# Side-chain edits to a nanobody against a DUF6894 domain-containing protein

A surface that mixes hydrocarbon with charges of both signs poses a chemical problem: a binder must cover the nonpolar groups without depriving the charged ones of partners or water. The site examined here, on a DUF6894 domain-containing protein from Nitrobacteraceae, was of this kind, with valine, leucine and isoleucine lying among arginine, lysine and aspartate. All structures and outcomes described here were computed, and none was measured in an assay.

Target sequence: MPRYYFDLIDGKTVPDVAGQLLRDTGVAIRVADKLARDIYKIRPELRDKDYAISVRDEAGDEVHRADVAASDAMHERD

Starting nanobody (VHH) sequence: QVQLQESGGGLVQAGGSLRLSCAASGSFEGLTSWTWYRQAPGKQREWVATMDFFGGTKYASSVEGRFTLSRDNAKNTVYLQMNSLKPEDTAVYYCNLDTDDDEYWGQGTQVTVSS

Backbone model:
Amino acid sequence: MPRYYFDLIDGKTVPDVAGQLLRDTGVAIRVADKLARDIYKIRPELRDKDYAISVRDEAGDEVHRADVAASDAMHERD
Amino acid sequence: QVQLQESGGGLVQAGGSLRLSCAASGSFEGLTSWTWYRQAPGKQREWVATMDFFGGTKYASSVEGRFTLSRDNAKNTVYLQMNSLKPEDTAVYYCNLDTDDDEYWGQGTQVTVSS
Repeated sequence: MPRYYFDLIDGKTVPDVAGQLLRDTGVAIRVADKLARDIYKIRPELRDKDYAISVRDEAGDEVHRADVAASDAMHERD
Repeated sequence: QVQLQESGGGLVQAGGSLRLSCAASGSFEGLTSWTWYRQAPGKQREWVATMDFFGGTKYASSVEGRFTLSRDNAKNTVYLQMNSLKPEDTAVYYCNLDTDDDEYWGQGTQVTVSS
């Protein structure tokens, strides 16, 4: 079961040291999008900044990025 | 699949402290956030506090400065430290665990604050 890391980024990184074991990248994408939506909902002071959730795989490669500022418009279809 | 068990509630005098625990058991995937809610008799359920995945916290204004969220990821457990308790904090406190496509609720733990 692959491990994915969810970093909070705004020019500097708040790293996810432990990560999560997730079945595949599709689940990791859904997690990242929900983390961004959670921040958008509960931390409105961050909505006008460049915060994003960066998803890294075990090789250290970024496989997805979810922008906090865009989360409201993007998730109405989900 | 996933079960949440709250504990730590009880009877306490105003000004006192309690620490609530919410332990998750079972296997879960895609964890995103933890939230505490409370419900007093005859009232609607009220949001109390949320901890996001990164440990960022937000509190309802009625509890900010008195309540503190923390967690132990190794134990899949979240805690709500409640200080300077007031009679208006009396309620059943519910833990909520959110994931990428579902959410889970505990059974609730009663907190009673006497004046």

Residues were numbered sequentially along each chain, without an antibody numbering scheme. Each edit was made on the best design so far, called the working design, and compared with it.

## Aspartate in place of Thr99

Thr99, in the binder's CDR3 loop, only grazed target Lys34. The predicted effect of aspartate on affinity was detrimental, and the edit was dropped. No reliable pose emerged, so the cause was uncertain, although added charge may have been unwelcome in an already acidic loop.

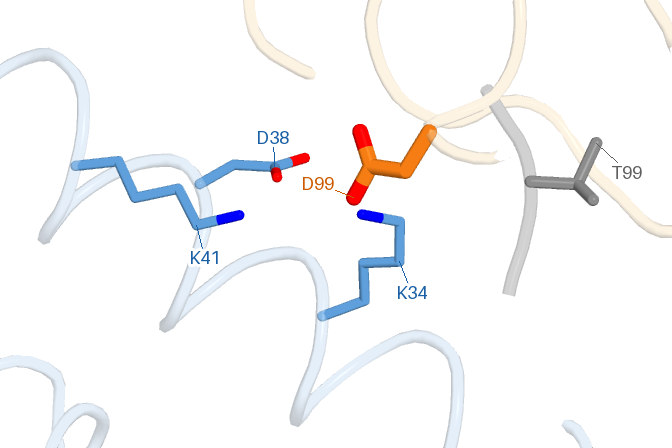
Aspartate in place of Thr99, laid onto the earlier design's pose near target Lys34, Asp38 and Lys41, with the old side chain gray, the new one orange and target residues blue. In every panel, a dashed line is a polar contact in that particular model; some don't hold up in repeat predictions, and the text doesn't count them.

## Isoleucine in place of Leu31

Leu31, in CDR1, hydrogen-bonded through its backbone to target Gln20. The isoleucine variant was predicted to bind about as well as the working design and was not kept. The hydrogen bond persisted, as might be expected of a main-chain contact.

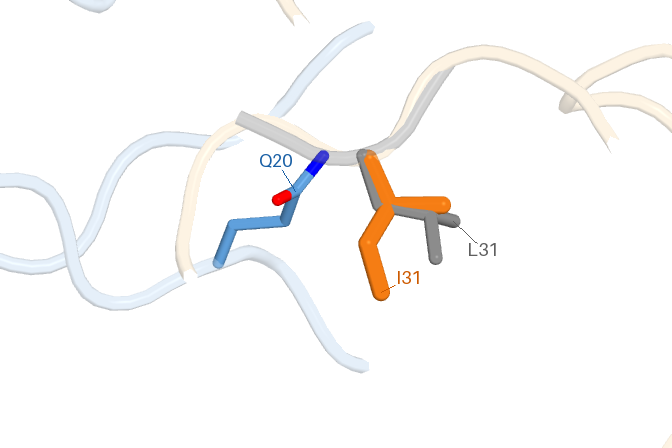
Isoleucine in place of Leu31, with target Gln20.

## Methionine in place of Thr99

The threonine that brushed target Lys34 was next exchanged for methionine. Predicted binding moved downward, and threonine stayed. This variant could not be placed with confidence either. Since both an acidic and a nonpolar replacement fared worse, threonine may have supported the shape of the loop, which its marginal contact would not reveal.

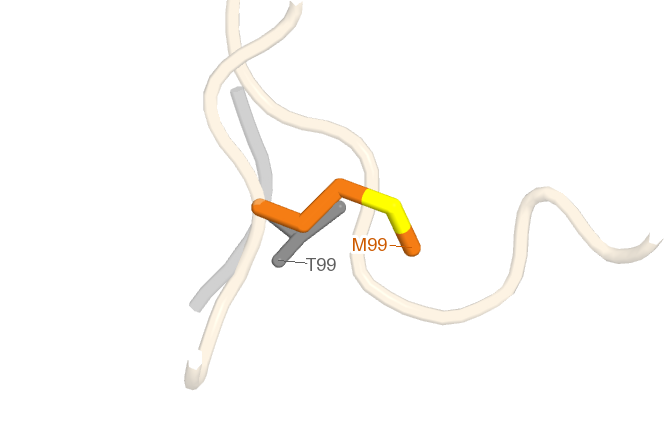
Methionine in place of Thr99, with no target residue near enough to be drawn.

## Alanine in place of Thr32

Thr32, in CDR1, rested against Lys34 and Leu35 of a target helix. Alanine had a strongly detrimental effect on predicted affinity and was rejected. The pose was unreliable, but a lone methyl group was plausibly too small to preserve threonine's fit against the helix.

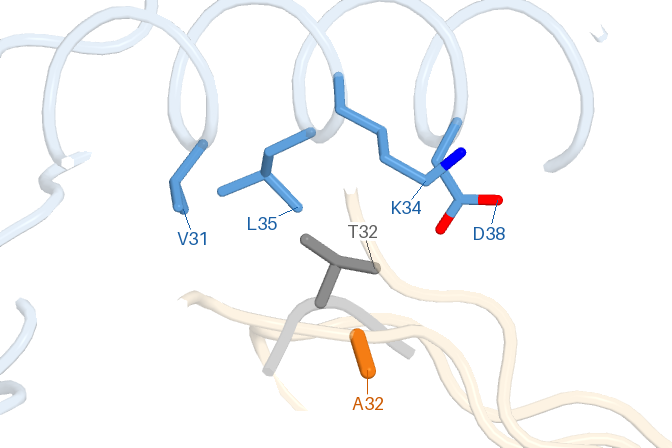
Alanine in place of Thr32, with target Val31, Lys34, Leu35 and Asp38.

## Glutamine in place of Glu29

Glu29, in CDR1, lay against target Leu22, Arg23 and Val27, forming a salt bridge with Arg23 and a hydrogen bond to its backbone. The glutamine variant was no different from the working design in predicted binding, so glutamate remained.

Glutamine kept the Leu22 contact and the hydrogen bond but lost the salt bridge and the packing with Arg23 and Val27. Elsewhere, the backbone of binder Thr99 bonded to target Lys34, and binder Asp100 reached target Val27. Either the salt bridge contributed little or these gains offset its loss.

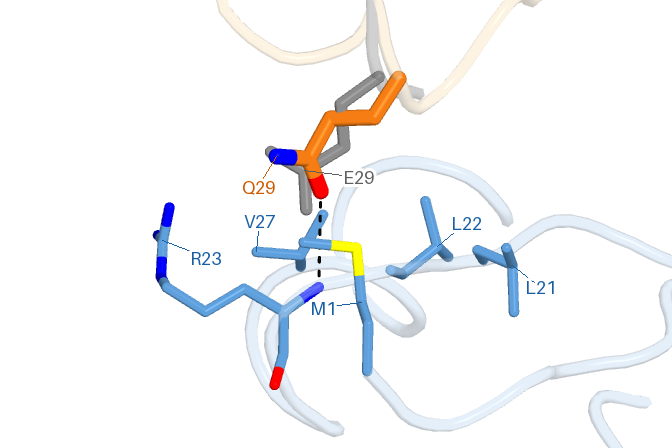
Glutamine in place of Glu29, with target Met1, Leu21, Leu22, Arg23 and Val27.

## Asparagine in place of Ser33

Ser33, in CDR1, made only glancing contact with target Asp38. With asparagine, predicted binding moved in neither direction, and the edit was set aside. The amide packed against Asp38 and hydrogen-bonded to it, but that bond may merely have replaced one to water.

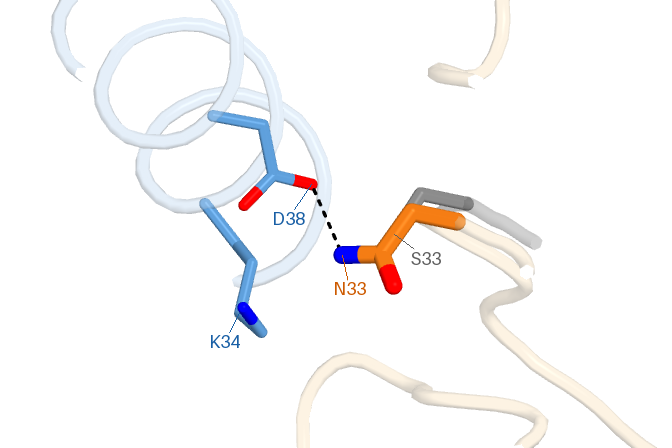
Asparagine in place of Ser33, with target Lys34 and Asp38.

## Lysine in place of Phe53

The ring of Phe53, in CDR2, sat against target Phe6, Asp16, Gln20 and Leu35. The computed effect of lysine on affinity was severely detrimental, and phenylalanine was retained. No trustworthy pose was obtained. Although lysine could in principle pair with Asp16, a flexible, charged chain was probably a poor substitute for a ring beside Phe6 and Leu35.

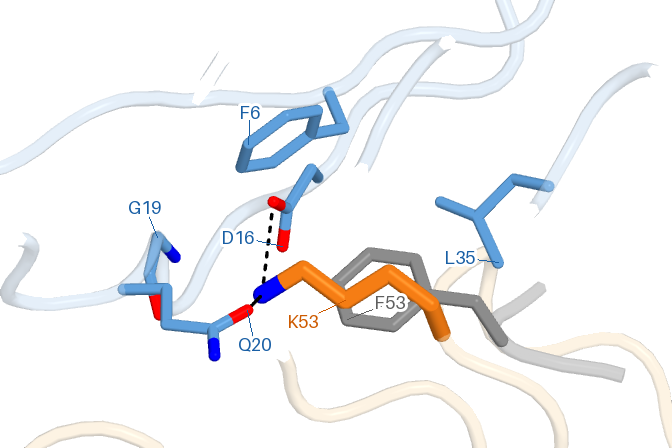
Lysine in place of Phe53, with target Phe6, Asp16, Gly19, Gln20 and Leu35.

## Arginine in place of Asp98

Asp98, in CDR3, formed a salt bridge with target Lys34. The arginine variant was predicted to be a weaker binder than the working design and was discarded. Its placement was uncertain, but reversing the charge presumably turned attraction to Lys34 into repulsion.

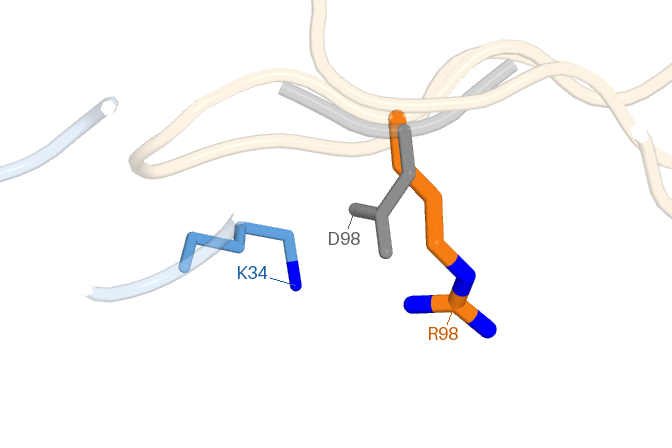
Arginine in place of Asp98, with target Lys34.

## Phenylalanine in place of Asp100

Asp100, in CDR3, touched target Arg30 and Val31 and made a salt bridge with the arginine. Phenylalanine shifted predicted binding upward, and this variant became the working design.

The ring gave up the salt bridge but lay across target Val27, Arg30 and Val31, while binder Asp52 gained contact with target Ile42. Covering the valines and the hydrocarbon stem of the arginine was probably worth more than the ion pair.

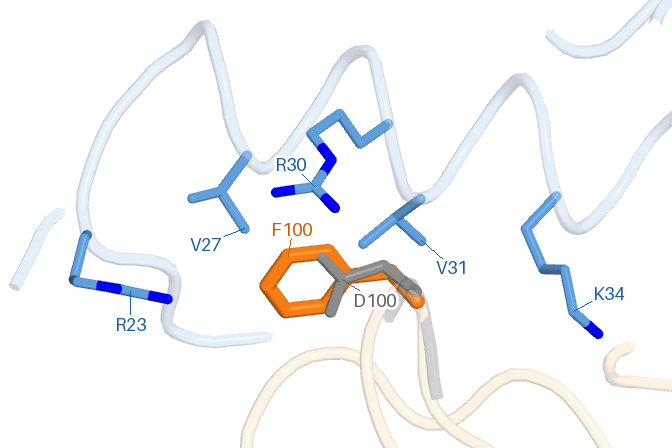
Phenylalanine in place of Asp100, with target Arg23, Val27, Arg30, Val31 and Lys34.

## Phenylalanine in place of Leu31

Binder Leu31 still met target Gln20 through its backbone alone. The effect of phenylalanine on modelled affinity was beneficial, and it was carried forward alongside Phe100. The same hydrogen bond remained and no contact was added, so the contacts did not explain the gain. The ring may have steadied CDR1 in a way that leucine and isoleucine could not.

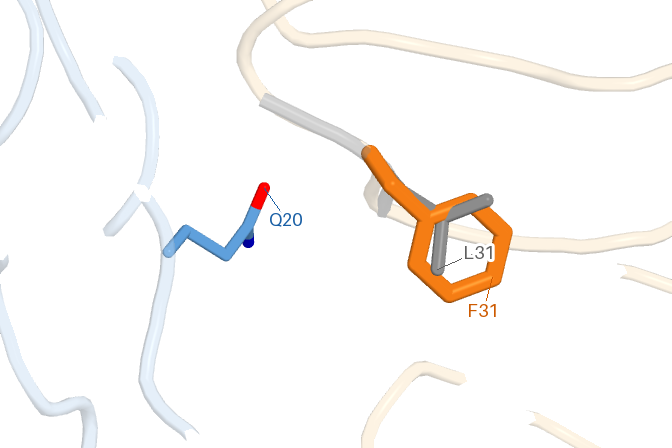
Phenylalanine in place of Leu31, with target Gln20.

## Tyrosine in place of Phe53

In the working design, binder Phe53 now contacted target Phe6, Asp16 and Leu35. The tyrosine variant was predicted to be the stronger binder and took over as the working design, with Phe31 and Phe100 retained.

Tyr53 preserved that packing, regained target Gln20 and hydrogen-bonded to Asp16, although binder Phe54 lost touch with target Asp7. Unlike lysine, tyrosine apparently suited both sides of this spot, offering a ring to the nonpolar residues and a hydroxyl to the carboxylate.

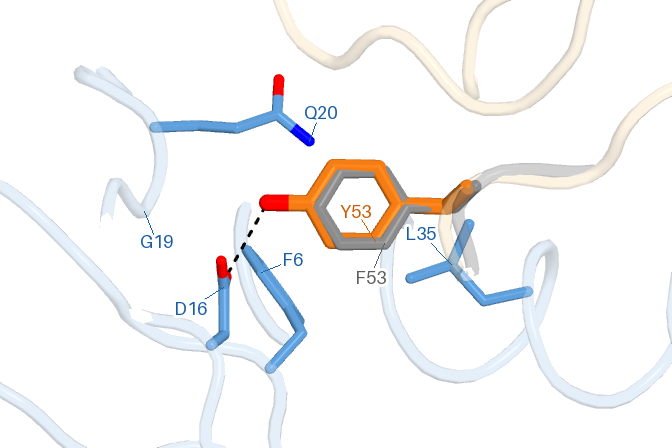
Tyrosine in place of Phe53, with target Phe6, Asp16, Gly19, Gln20 and Leu35.

## Methionine in place of Thr32

Binder Thr32 had remained against target Lys34 and Leu35. Methionine sent predicted binding downward and was not adopted.

The longer chain kept both neighbours and reached target Val31. Binder Asp101 gained a salt bridge with target Arg23, while binder Asp52 lost target Ile42, suggesting that the nanobody had shifted. Together with the alanine result, this pointed to a close fit for threonine that neither a smaller nor a longer residue reproduced.

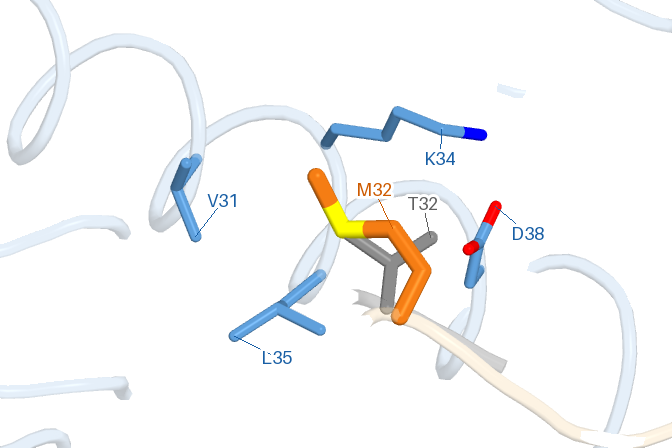
Methionine in place of Thr32, with target Val31, Lys34, Leu35 and Asp38.

## Tyrosine in place of Phe54

Phe54, in CDR2, nestled between target strand residues Phe6, Leu8 and Ile53 and helix residues Leu35 and Ile39. Tyrosine had no appreciable effect on predicted affinity, and phenylalanine stayed. The packing survived and a hydrogen bond formed to the backbone of target Phe6, perhaps only repaying the cost of taking a hydroxyl out of water.

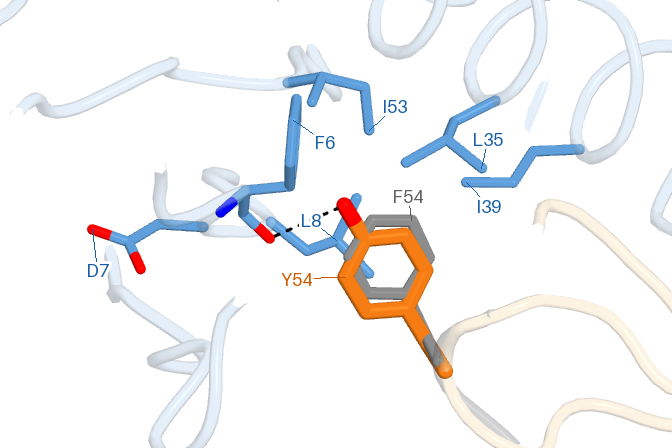
Tyrosine in place of Phe54, with target Phe6, Asp7, Leu8, Leu35, Ile39 and Ile53.

## Tryptophan in place of Phe100

Binder Phe100 covered target Val27, Arg30 and Val31. The tryptophan variant was expected to bind much like the working design and was not taken further. Its larger ring touched the same residues, suggesting that phenylalanine already covered the useful surface.

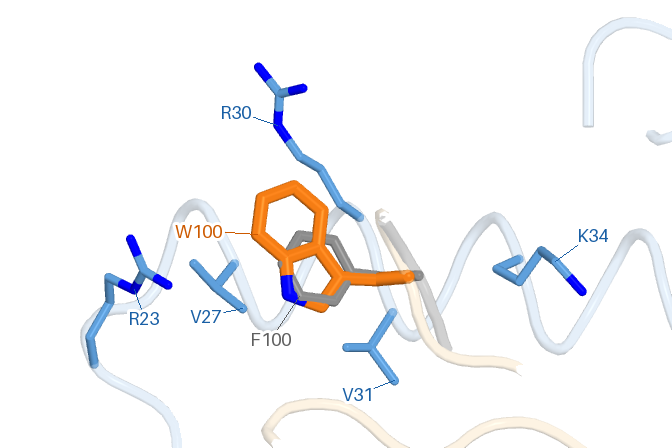
Tryptophan in place of Phe100, with target Arg23, Val27, Arg30, Val31 and Lys34.

## Tyrosine in place of Phe100

The same phenylalanine, over target Val27, Arg30 and Val31, was then exchanged for tyrosine. Predicted binding held level, and Phe100 was kept. The contacts were unchanged and the hydroxyl found no partner on the target, so the ring seemed to be what mattered.

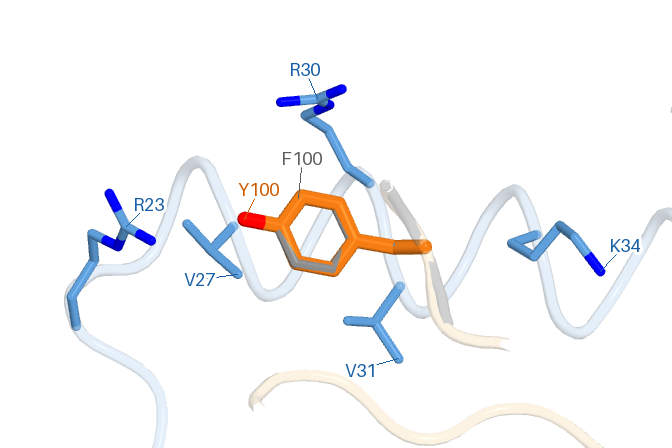
Tyrosine in place of Phe100, with target Arg23, Val27, Arg30, Val31 and Lys34.

## Tryptophan in place of Phe54

Binder Phe54 still occupied the pocket of target Phe6, Leu8, Leu35, Ile39 and Ile53. Tryptophan was predicted to leave affinity about the same, and the working design stood.

The indole kept target Leu8, Leu35 and Ile53, reached Val14 and hydrogen-bonded to the backbone of Phe6. It gave up packing with Phe6 and Ile39, and binder Tyr53 lost target Gln20. Gains and losses appeared to cancel.

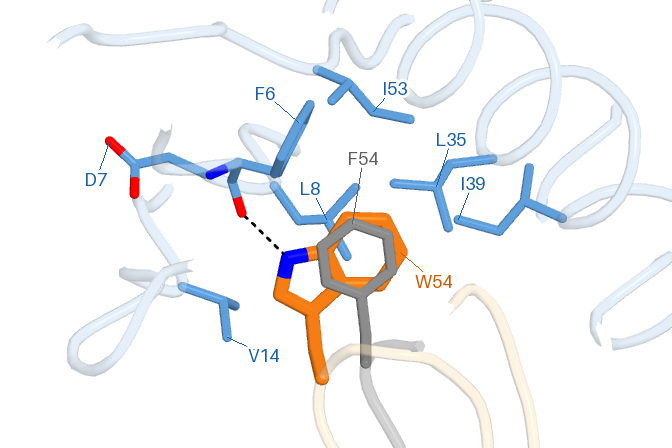
Tryptophan in place of Phe54, with target Phe6, Asp7, Leu8, Val14, Leu35, Ile39 and Ile53.

## The resulting design and what the target favored

The best design carried phenylalanine in place of Leu31, tyrosine in place of Phe53 and phenylalanine in place of Asp100. It was predicted to bind far better than the starting nanobody, with a confidently modelled interface.

Final sequence: QVQLQESGGGLVQAGGSLRLSCAASGSFEGFTSWTWYRQAPGKQREWVATMDYFGGTKYASSVEGRFTLSRDNAKNTVYLQMNSLKPEDTAVYYCNLDTFDDEYWGQGTQVTVSS

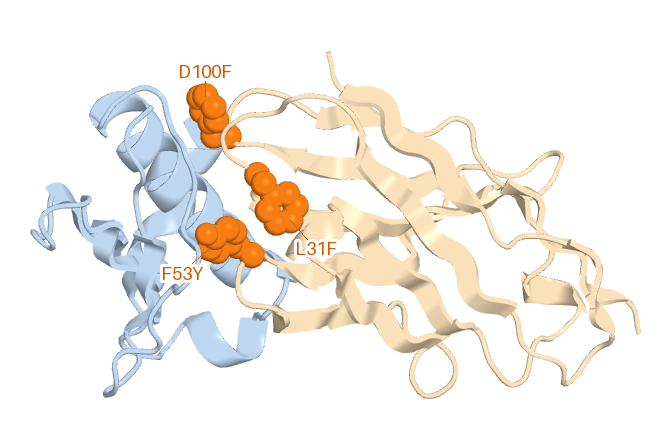
The whole final complex, with the target pale blue, the binder pale orange and the side chains that differ from the start as orange spheres.

The predictions favored aromatic rings over the target's nonpolar patches. Binder position 53 did best with tyrosine, which could pack against target Phe6 and Leu35 while bonding to Asp16. Phenylalanine, tyrosine and tryptophan served about equally at position 54, in the pocket between strands and helix, and at position 100, over target Val27, Arg30 and Val31. Position 31 favored phenylalanine, though its only contact was the backbone bond to target Gln20, which binder Gly30 also engaged.

Around these rings, the predictions favored keeping threonine at binder positions 32 and 99 and aspartate at 98, opposite target Lys34. Position 29 accepted glutamate or glutamine beside target Arg23. Binder Thr50, Asp52 and Lys58 lay against target Ile42 but were not varied.

The edits to avoid, on these predictions, were above all lysine at 53 and alanine at 32, followed by methionine at 32, arginine at 98, and aspartate or methionine at 99. Extra hydrogen bonds from positions 33 and 54, or a larger ring at 54 or 100, brought no predicted benefit.